Substitutions in an antibody Fv against a molybdopterin synthase sulfur carrier subunit

The target, the molybdopterin synthase sulfur carrier subunit from Caldisericota: MKVNLLFFGEAKTIMKQDSIEIEFKGSNIKDLKTFLLKENPKLCNILENSMFAVNMEYRSLDAELKNGDTVAVIPPVEGG

The starting Fv: VH: QVQLQHSGGGLEQPGGSLRISCAASGFTFKHYYMSWVRQAPGKGLQWVSTINPKGTTMHYADSVRGRFTVSRDTSKNMVYLQMNSLRVEDTALYYCVKLNPLDAFWGQGTLVTVSS VL: DIQMTQSPATLSVSPGETVTLSCRASQSIFPSLAWYRHKAGQAPMILVSGASSRASGAPARFSGSGYGTEFTLTITSLQSEDFAVYYCLQSANPRITFGQGTKVEVK

The site combined a largely hydrophobic strand surface, including target L6, F8, M51, A53, A72 and I74, with a loop spanning target N55 to Y58. From CDR-H3, heavy-chain P101 sat among target F8, A53, M56, A72 and I74. CDR-H1 reached target S19 and N55, while the light chain met target M51 and the loop. Residues are numbered sequentially along each chain.

Nothing here was made or assayed; structures and binding effects alike are predictions. Each mutant was built on and compared with the incumbent, the best design so far.

The first mutant, heavy-chain P53S with light-chain S91L, was a poorer predicted binder than the start. The serine hydrogen-bonded to target T70, which proline had only grazed, the leucine lay more fully against target M56, and heavy-chain Y33 gained a hydrogen bond to target N55. These added contacts did not explain the decline.

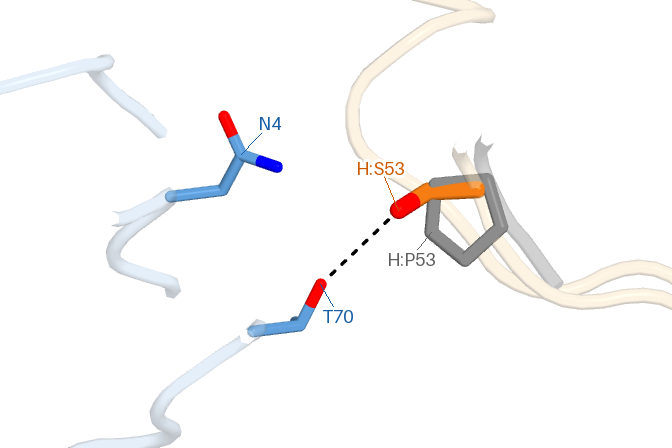
Heavy-chain P53S near target N4 and T70, with the old side chain gray, the new one orange and target residues blue. In every panel, a dashed line is a polar contact in that particular model; the discussion ignores those that don't recur across predictions.

Light-chain S91E gave a far poorer predicted binder, with no reliable pose. The CDR-L3 serine had sat at the edge of target M56, and a charge beside that nonpolar side chain was probably hard to accommodate.

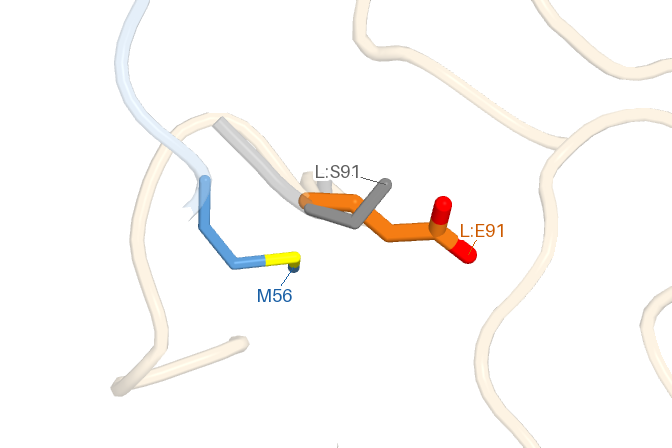
Light-chain S91E laid onto the earlier pose, beside target M56.

With heavy-chain Y33D, the Fv was a far poorer predicted binder and could not be placed with confidence. The tyrosine had rested against target N55 and M56, and a short, charged aspartate presumably could not replace its broad ring.

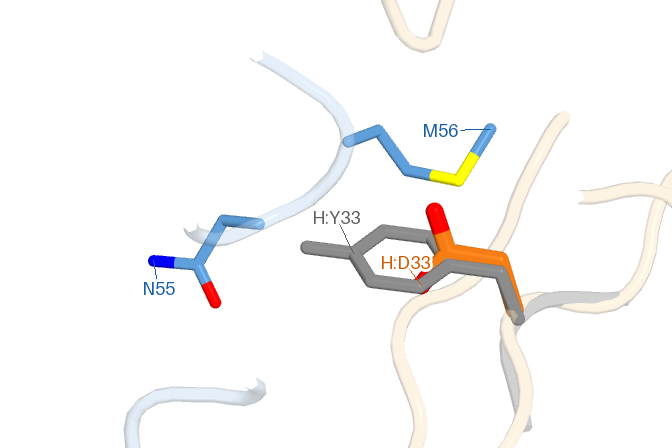
Heavy-chain Y33D laid onto the earlier pose, with target N55 and M56.

Heavy-chain H31Y plus light-chain A92M made a far poorer predicted binder. The histidine had hydrogen-bonded to target S19 and touched I20, while the alanine had skimmed target M56 and E57. Either larger replacement might have crowded the interface, but the pose was too uncertain to tell.

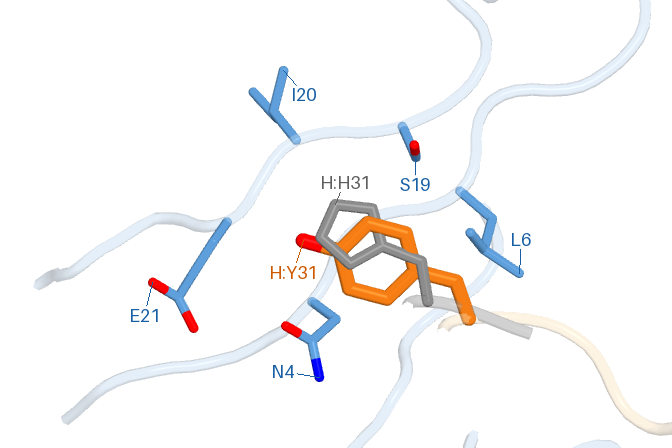
Heavy-chain H31Y with target N4, L6, S19, I20 and E21.

Pairing heavy-chain Y32Q with light-chain A92G produced a far poorer predicted binder, again without a dependable pose. One substitution removed a ring from target L6 and S19, and the other may have loosened CDR-L3. Their effects could not be separated.

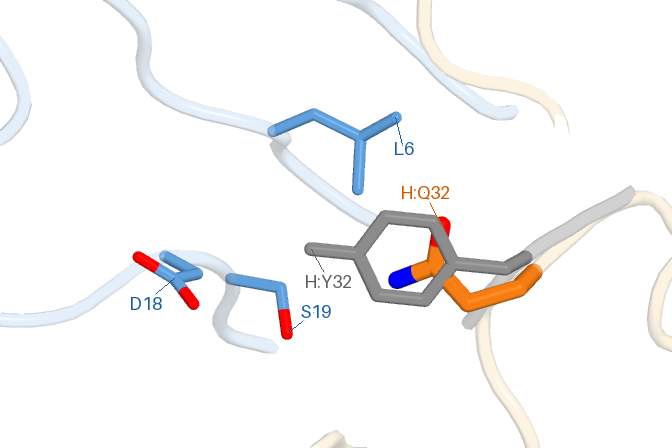
Heavy-chain Y32Q laid onto the earlier pose, with target L6, D18 and S19.

The mutant carrying heavy-chain P101V and light-chain N93L was a far poorer predicted binder with no settled placement. The proline had filled the middle of the site, and the asparagine had touched target E57 and formed a backbone-to-backbone hydrogen bond with M56. Leucine has the same backbone groups, but either substitution could have reshaped its loop.

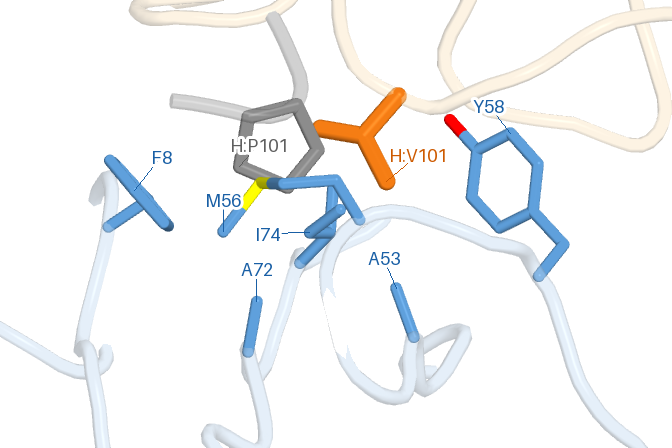
Heavy-chain P101V among target F8, A53, M56, Y58, A72 and I74.

Heavy-chain N100D yielded a far poorer predicted binder. Aspartate lay against target F8 just as asparagine had, so that contact offered no explanation. The two are nearly identical in shape, which suggested a cost for placing negative charge beside the ring.

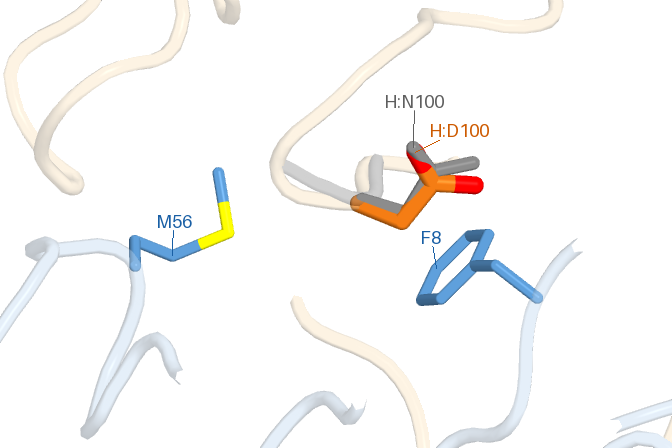
Heavy-chain N100D beside target F8 and M56.

Heavy-chain N100I resulted in a far poorer predicted binder, with no trustworthy pose. Although target F8 is hydrophobic, isoleucine may have been too bulky here, or the loop may have needed a polar group.

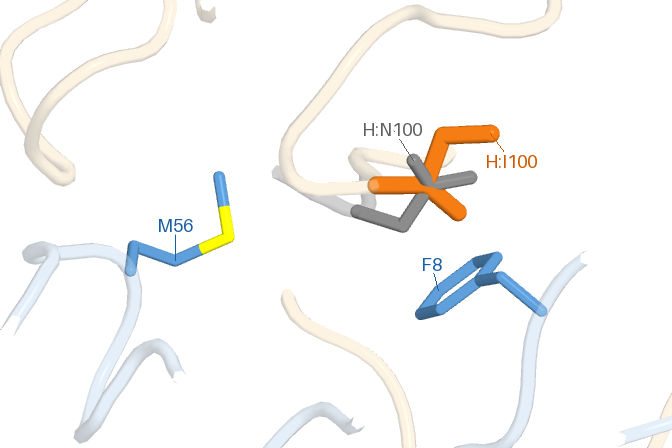
Heavy-chain N100I with target F8 and M56.

Combining heavy-chain N100E and light-chain P31I gave a far poorer predicted binder whose position was uncertain. Glutamate reintroduced charge where asparagine had met target F8, while CDR-L1 lost a rigid proline that had lain against target M51 and Y58. Either could have been responsible.

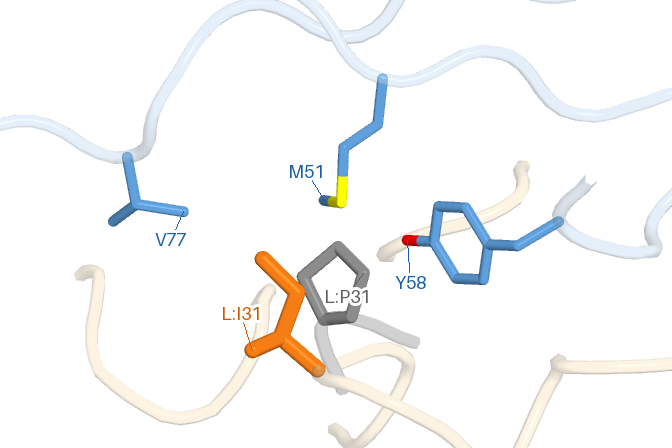
Light-chain P31I near target M51, Y58 and V77.

The heavy-chain P101F mutant was a far poorer predicted binder and lacked a convincing pose. Valine had fared similarly in its pair, so hydrophobicity alone seemed insufficient. Proline's compact ring and constrained backbone probably suited the space between target F8, M56 and I74.

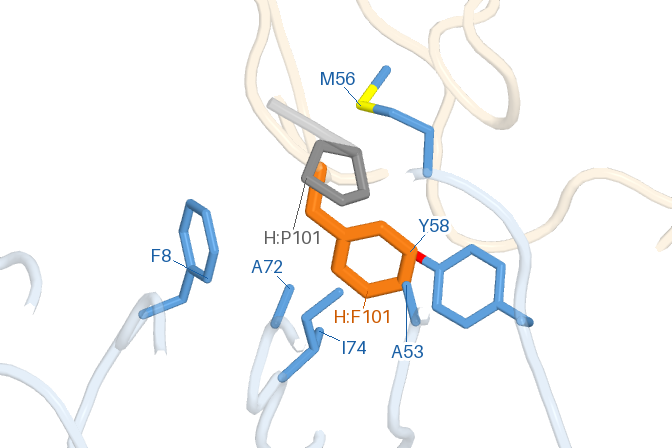
Heavy-chain P101F laid onto the earlier pose, among target F8, A53, M56, Y58, A72 and I74.

Light-chain S91V left the Fv a far poorer predicted binder, not reliably docked. Size alone was an unlikely cause, since the larger leucine had fitted against target M56 in the first mutant. Valine's branching next to the backbone may have disturbed CDR-L3.

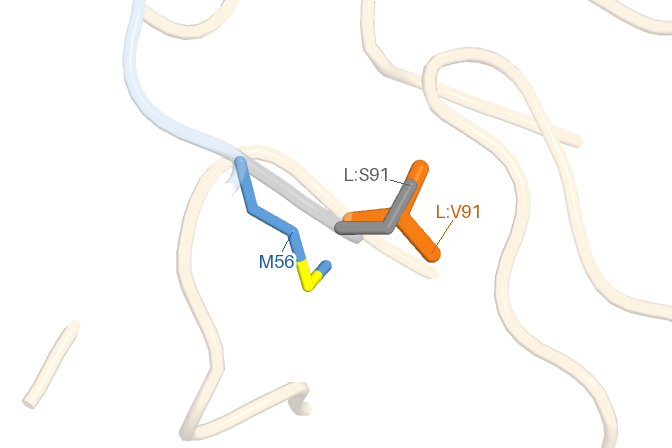
Light-chain S91V next to target M56.

Light-chain S32V and S91T together made a far poorer predicted binder, with no well-defined pose. Valine removed the hydroxyl that had hydrogen-bonded to target Y58, and threonine brought a similar branch back to position 91. Neither effect was isolated.

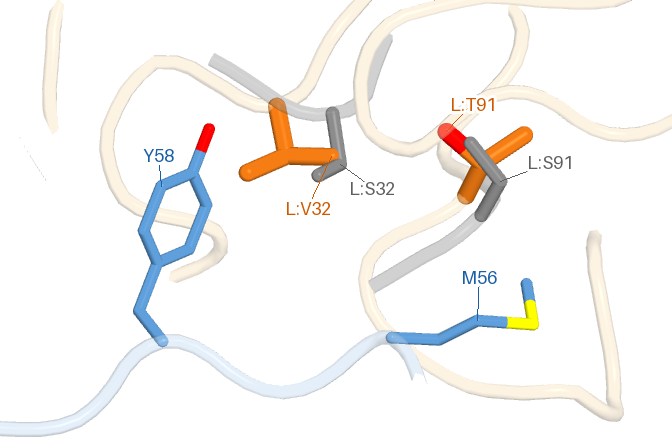
Light-chain S32V and S91T with target M56 and Y58.

Light-chain F30Q gave a better predicted binder and replaced the start as incumbent. In CDR-L1, phenylalanine had only brushed target M51 and Y58, whereas glutamine settled against both. Light-chain S32 also nestled against Y58, although light-chain N93 lost its contact with target E57. A slender, flexible side chain apparently fitted this edge better than a ring.

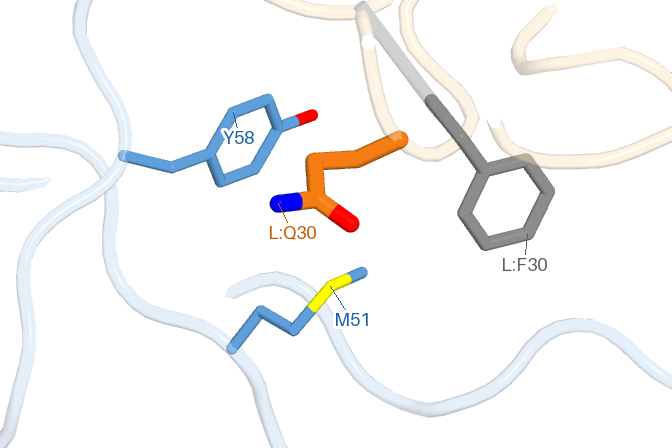
Light-chain F30Q beside target M51 and Y58.

Heavy-chain N100T was about as good a predicted binder as the incumbent and was not kept. Threonine preserved the contact with target F8. Set beside aspartate, isoleucine and glutamate, it suggested that the position suited small, polar, uncharged residues.

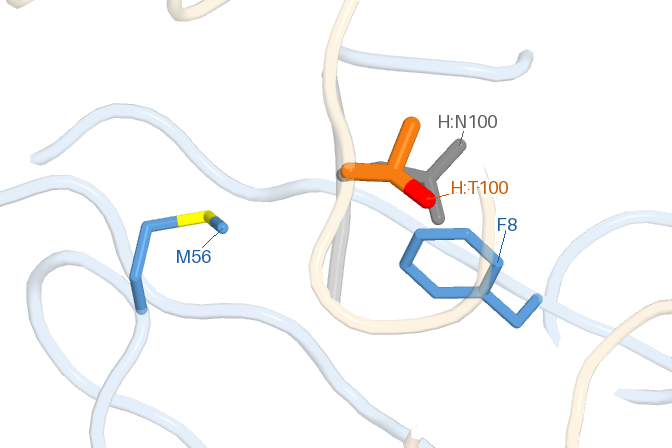
Heavy-chain N100T near target F8 and M56.

With heavy-chain Y32W, the Fv was a better predicted binder and became the incumbent. Tryptophan kept the tyrosine's contacts with target L6 and S19 and extended to F8 and D18. Its larger ring system probably covered more of the hydrophobic strand surface.

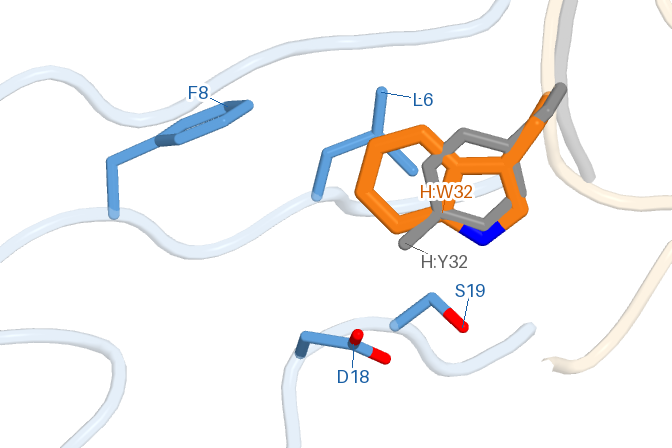
Heavy-chain Y32W with target L6, F8, D18 and S19.

Heavy-chain H31N with light-chain Q30Y was a poorer predicted binder. Asparagine retained the hydrogen bond to target S19 but lost I20. Tyrosine only skimmed target M51, Y58 and V77, and light-chain S32 drew less close to Y58. This echoed the original phenylalanine, though either substitution could have contributed.

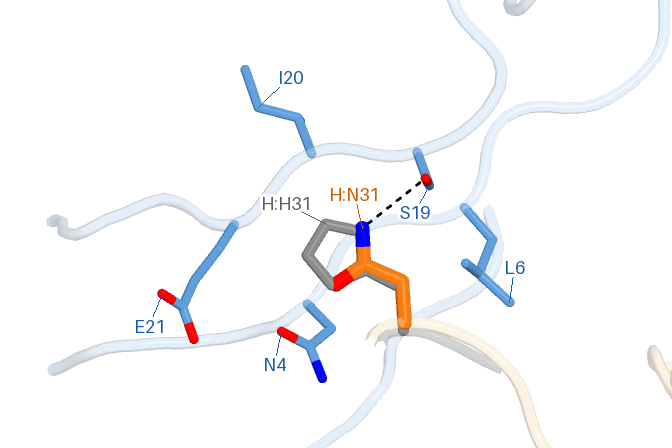
Heavy-chain H31N with target N4, L6, S19, I20 and E21.

Heavy-chain Y33F and light-chain Q30K produced a better predicted binder, and both passed into the incumbent. Phenylalanine lay against target N55, M56 and T70, as tyrosine by then did, so the hydroxyl seemed dispensable. Lysine kept glutamine's contacts with target M51 and Y58, and light-chain P94 gained one with target E57. So small a shift did not clearly explain the gain or credit either substitution.

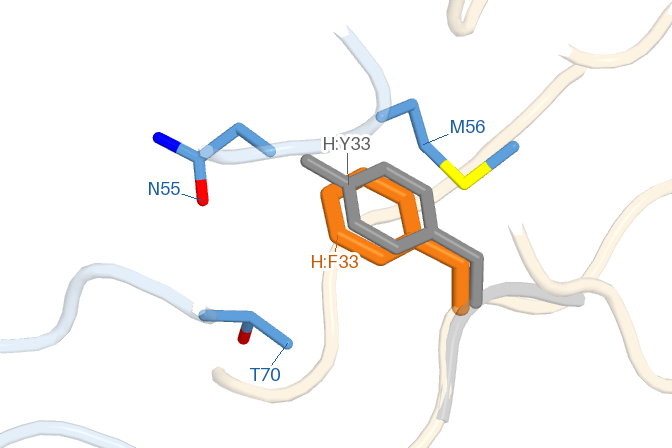
Heavy-chain Y33F with target N55, M56 and T70.

Reverting heavy-chain W32Y and light-chain K30Q together gave a poorer predicted binder. Tyrosine gave up target F8 and D18, while glutamine still met target M51 and Y58. Heavy-chain F33 lost target T70 and light-chain P94 lost target E57, though heavy-chain H31 picked up target N4. The decline agreed with tryptophan's earlier benefit but left lysine's own contribution unresolved.

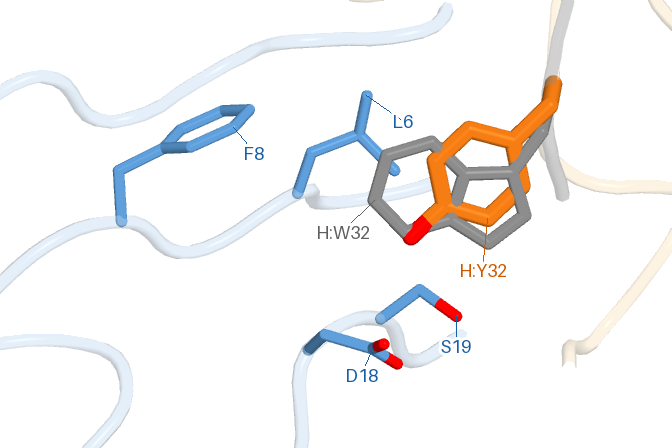
Heavy-chain W32Y with target L6, F8, D18 and S19.

The best design therefore carried heavy-chain Y32W and Y33F and light-chain F30K. It was a far better predicted binder than the start, with a confidently modelled interface.

Its sequence: VH: QVQLQHSGGGLEQPGGSLRISCAASGFTFKHWFMSWVRQAPGKGLQWVSTINPKGTTMHYADSVRGRFTVSRDTSKNMVYLQMNSLRVEDTALYYCVKLNPLDAFWGQGTLVTVSS VL: DIQMTQSPATLSVSPGETVTLSCRASQSIKPSLAWYRHKAGQAPMILVSGASSRASGAPARFSGSGYGTEFTLTITSLQSEDFAVYYCLQSANPRITFGQGTKVEVK

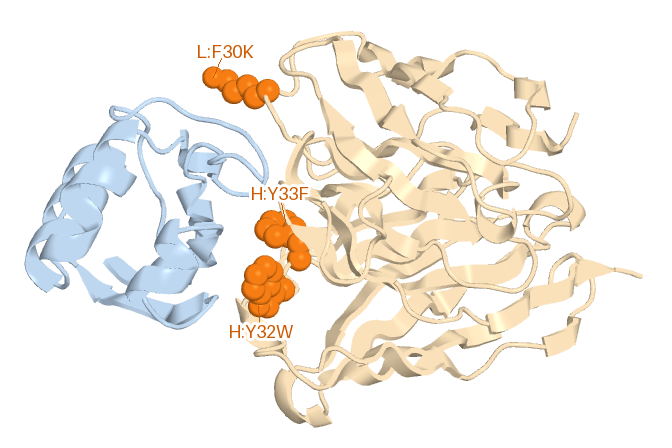
The final complex, with the target pale blue, the binder pale orange and side chains that differ from the start as orange spheres.

Against this target, the predictions favored a compact core with proline at heavy-chain 101, flanked by L99 against target M56 and L102 against F8 and I74. Heavy-chain 100 suited a small, neutral, polar residue, either asparagine or threonine. CDR-H1 did best with tryptophan at 32, spanning target L6, F8, D18 and S19, and an aromatic ring at 33 over target N55 and M56. On the light chain, position 30 favored a long, flexible side chain, glutamine or lysine, against target M51 and Y58.

The best model also retained hydrogen bonds from heavy-chain H31 to target S19, light-chain S32 to target Y58 and the light-chain N93 backbone to target M56, although none of these positions was varied alone. The predictions argued against acidic residues beside target F8 or M56, a large ring at heavy-chain 101, a ring at light-chain 30, and replacing the serine at light-chain 91.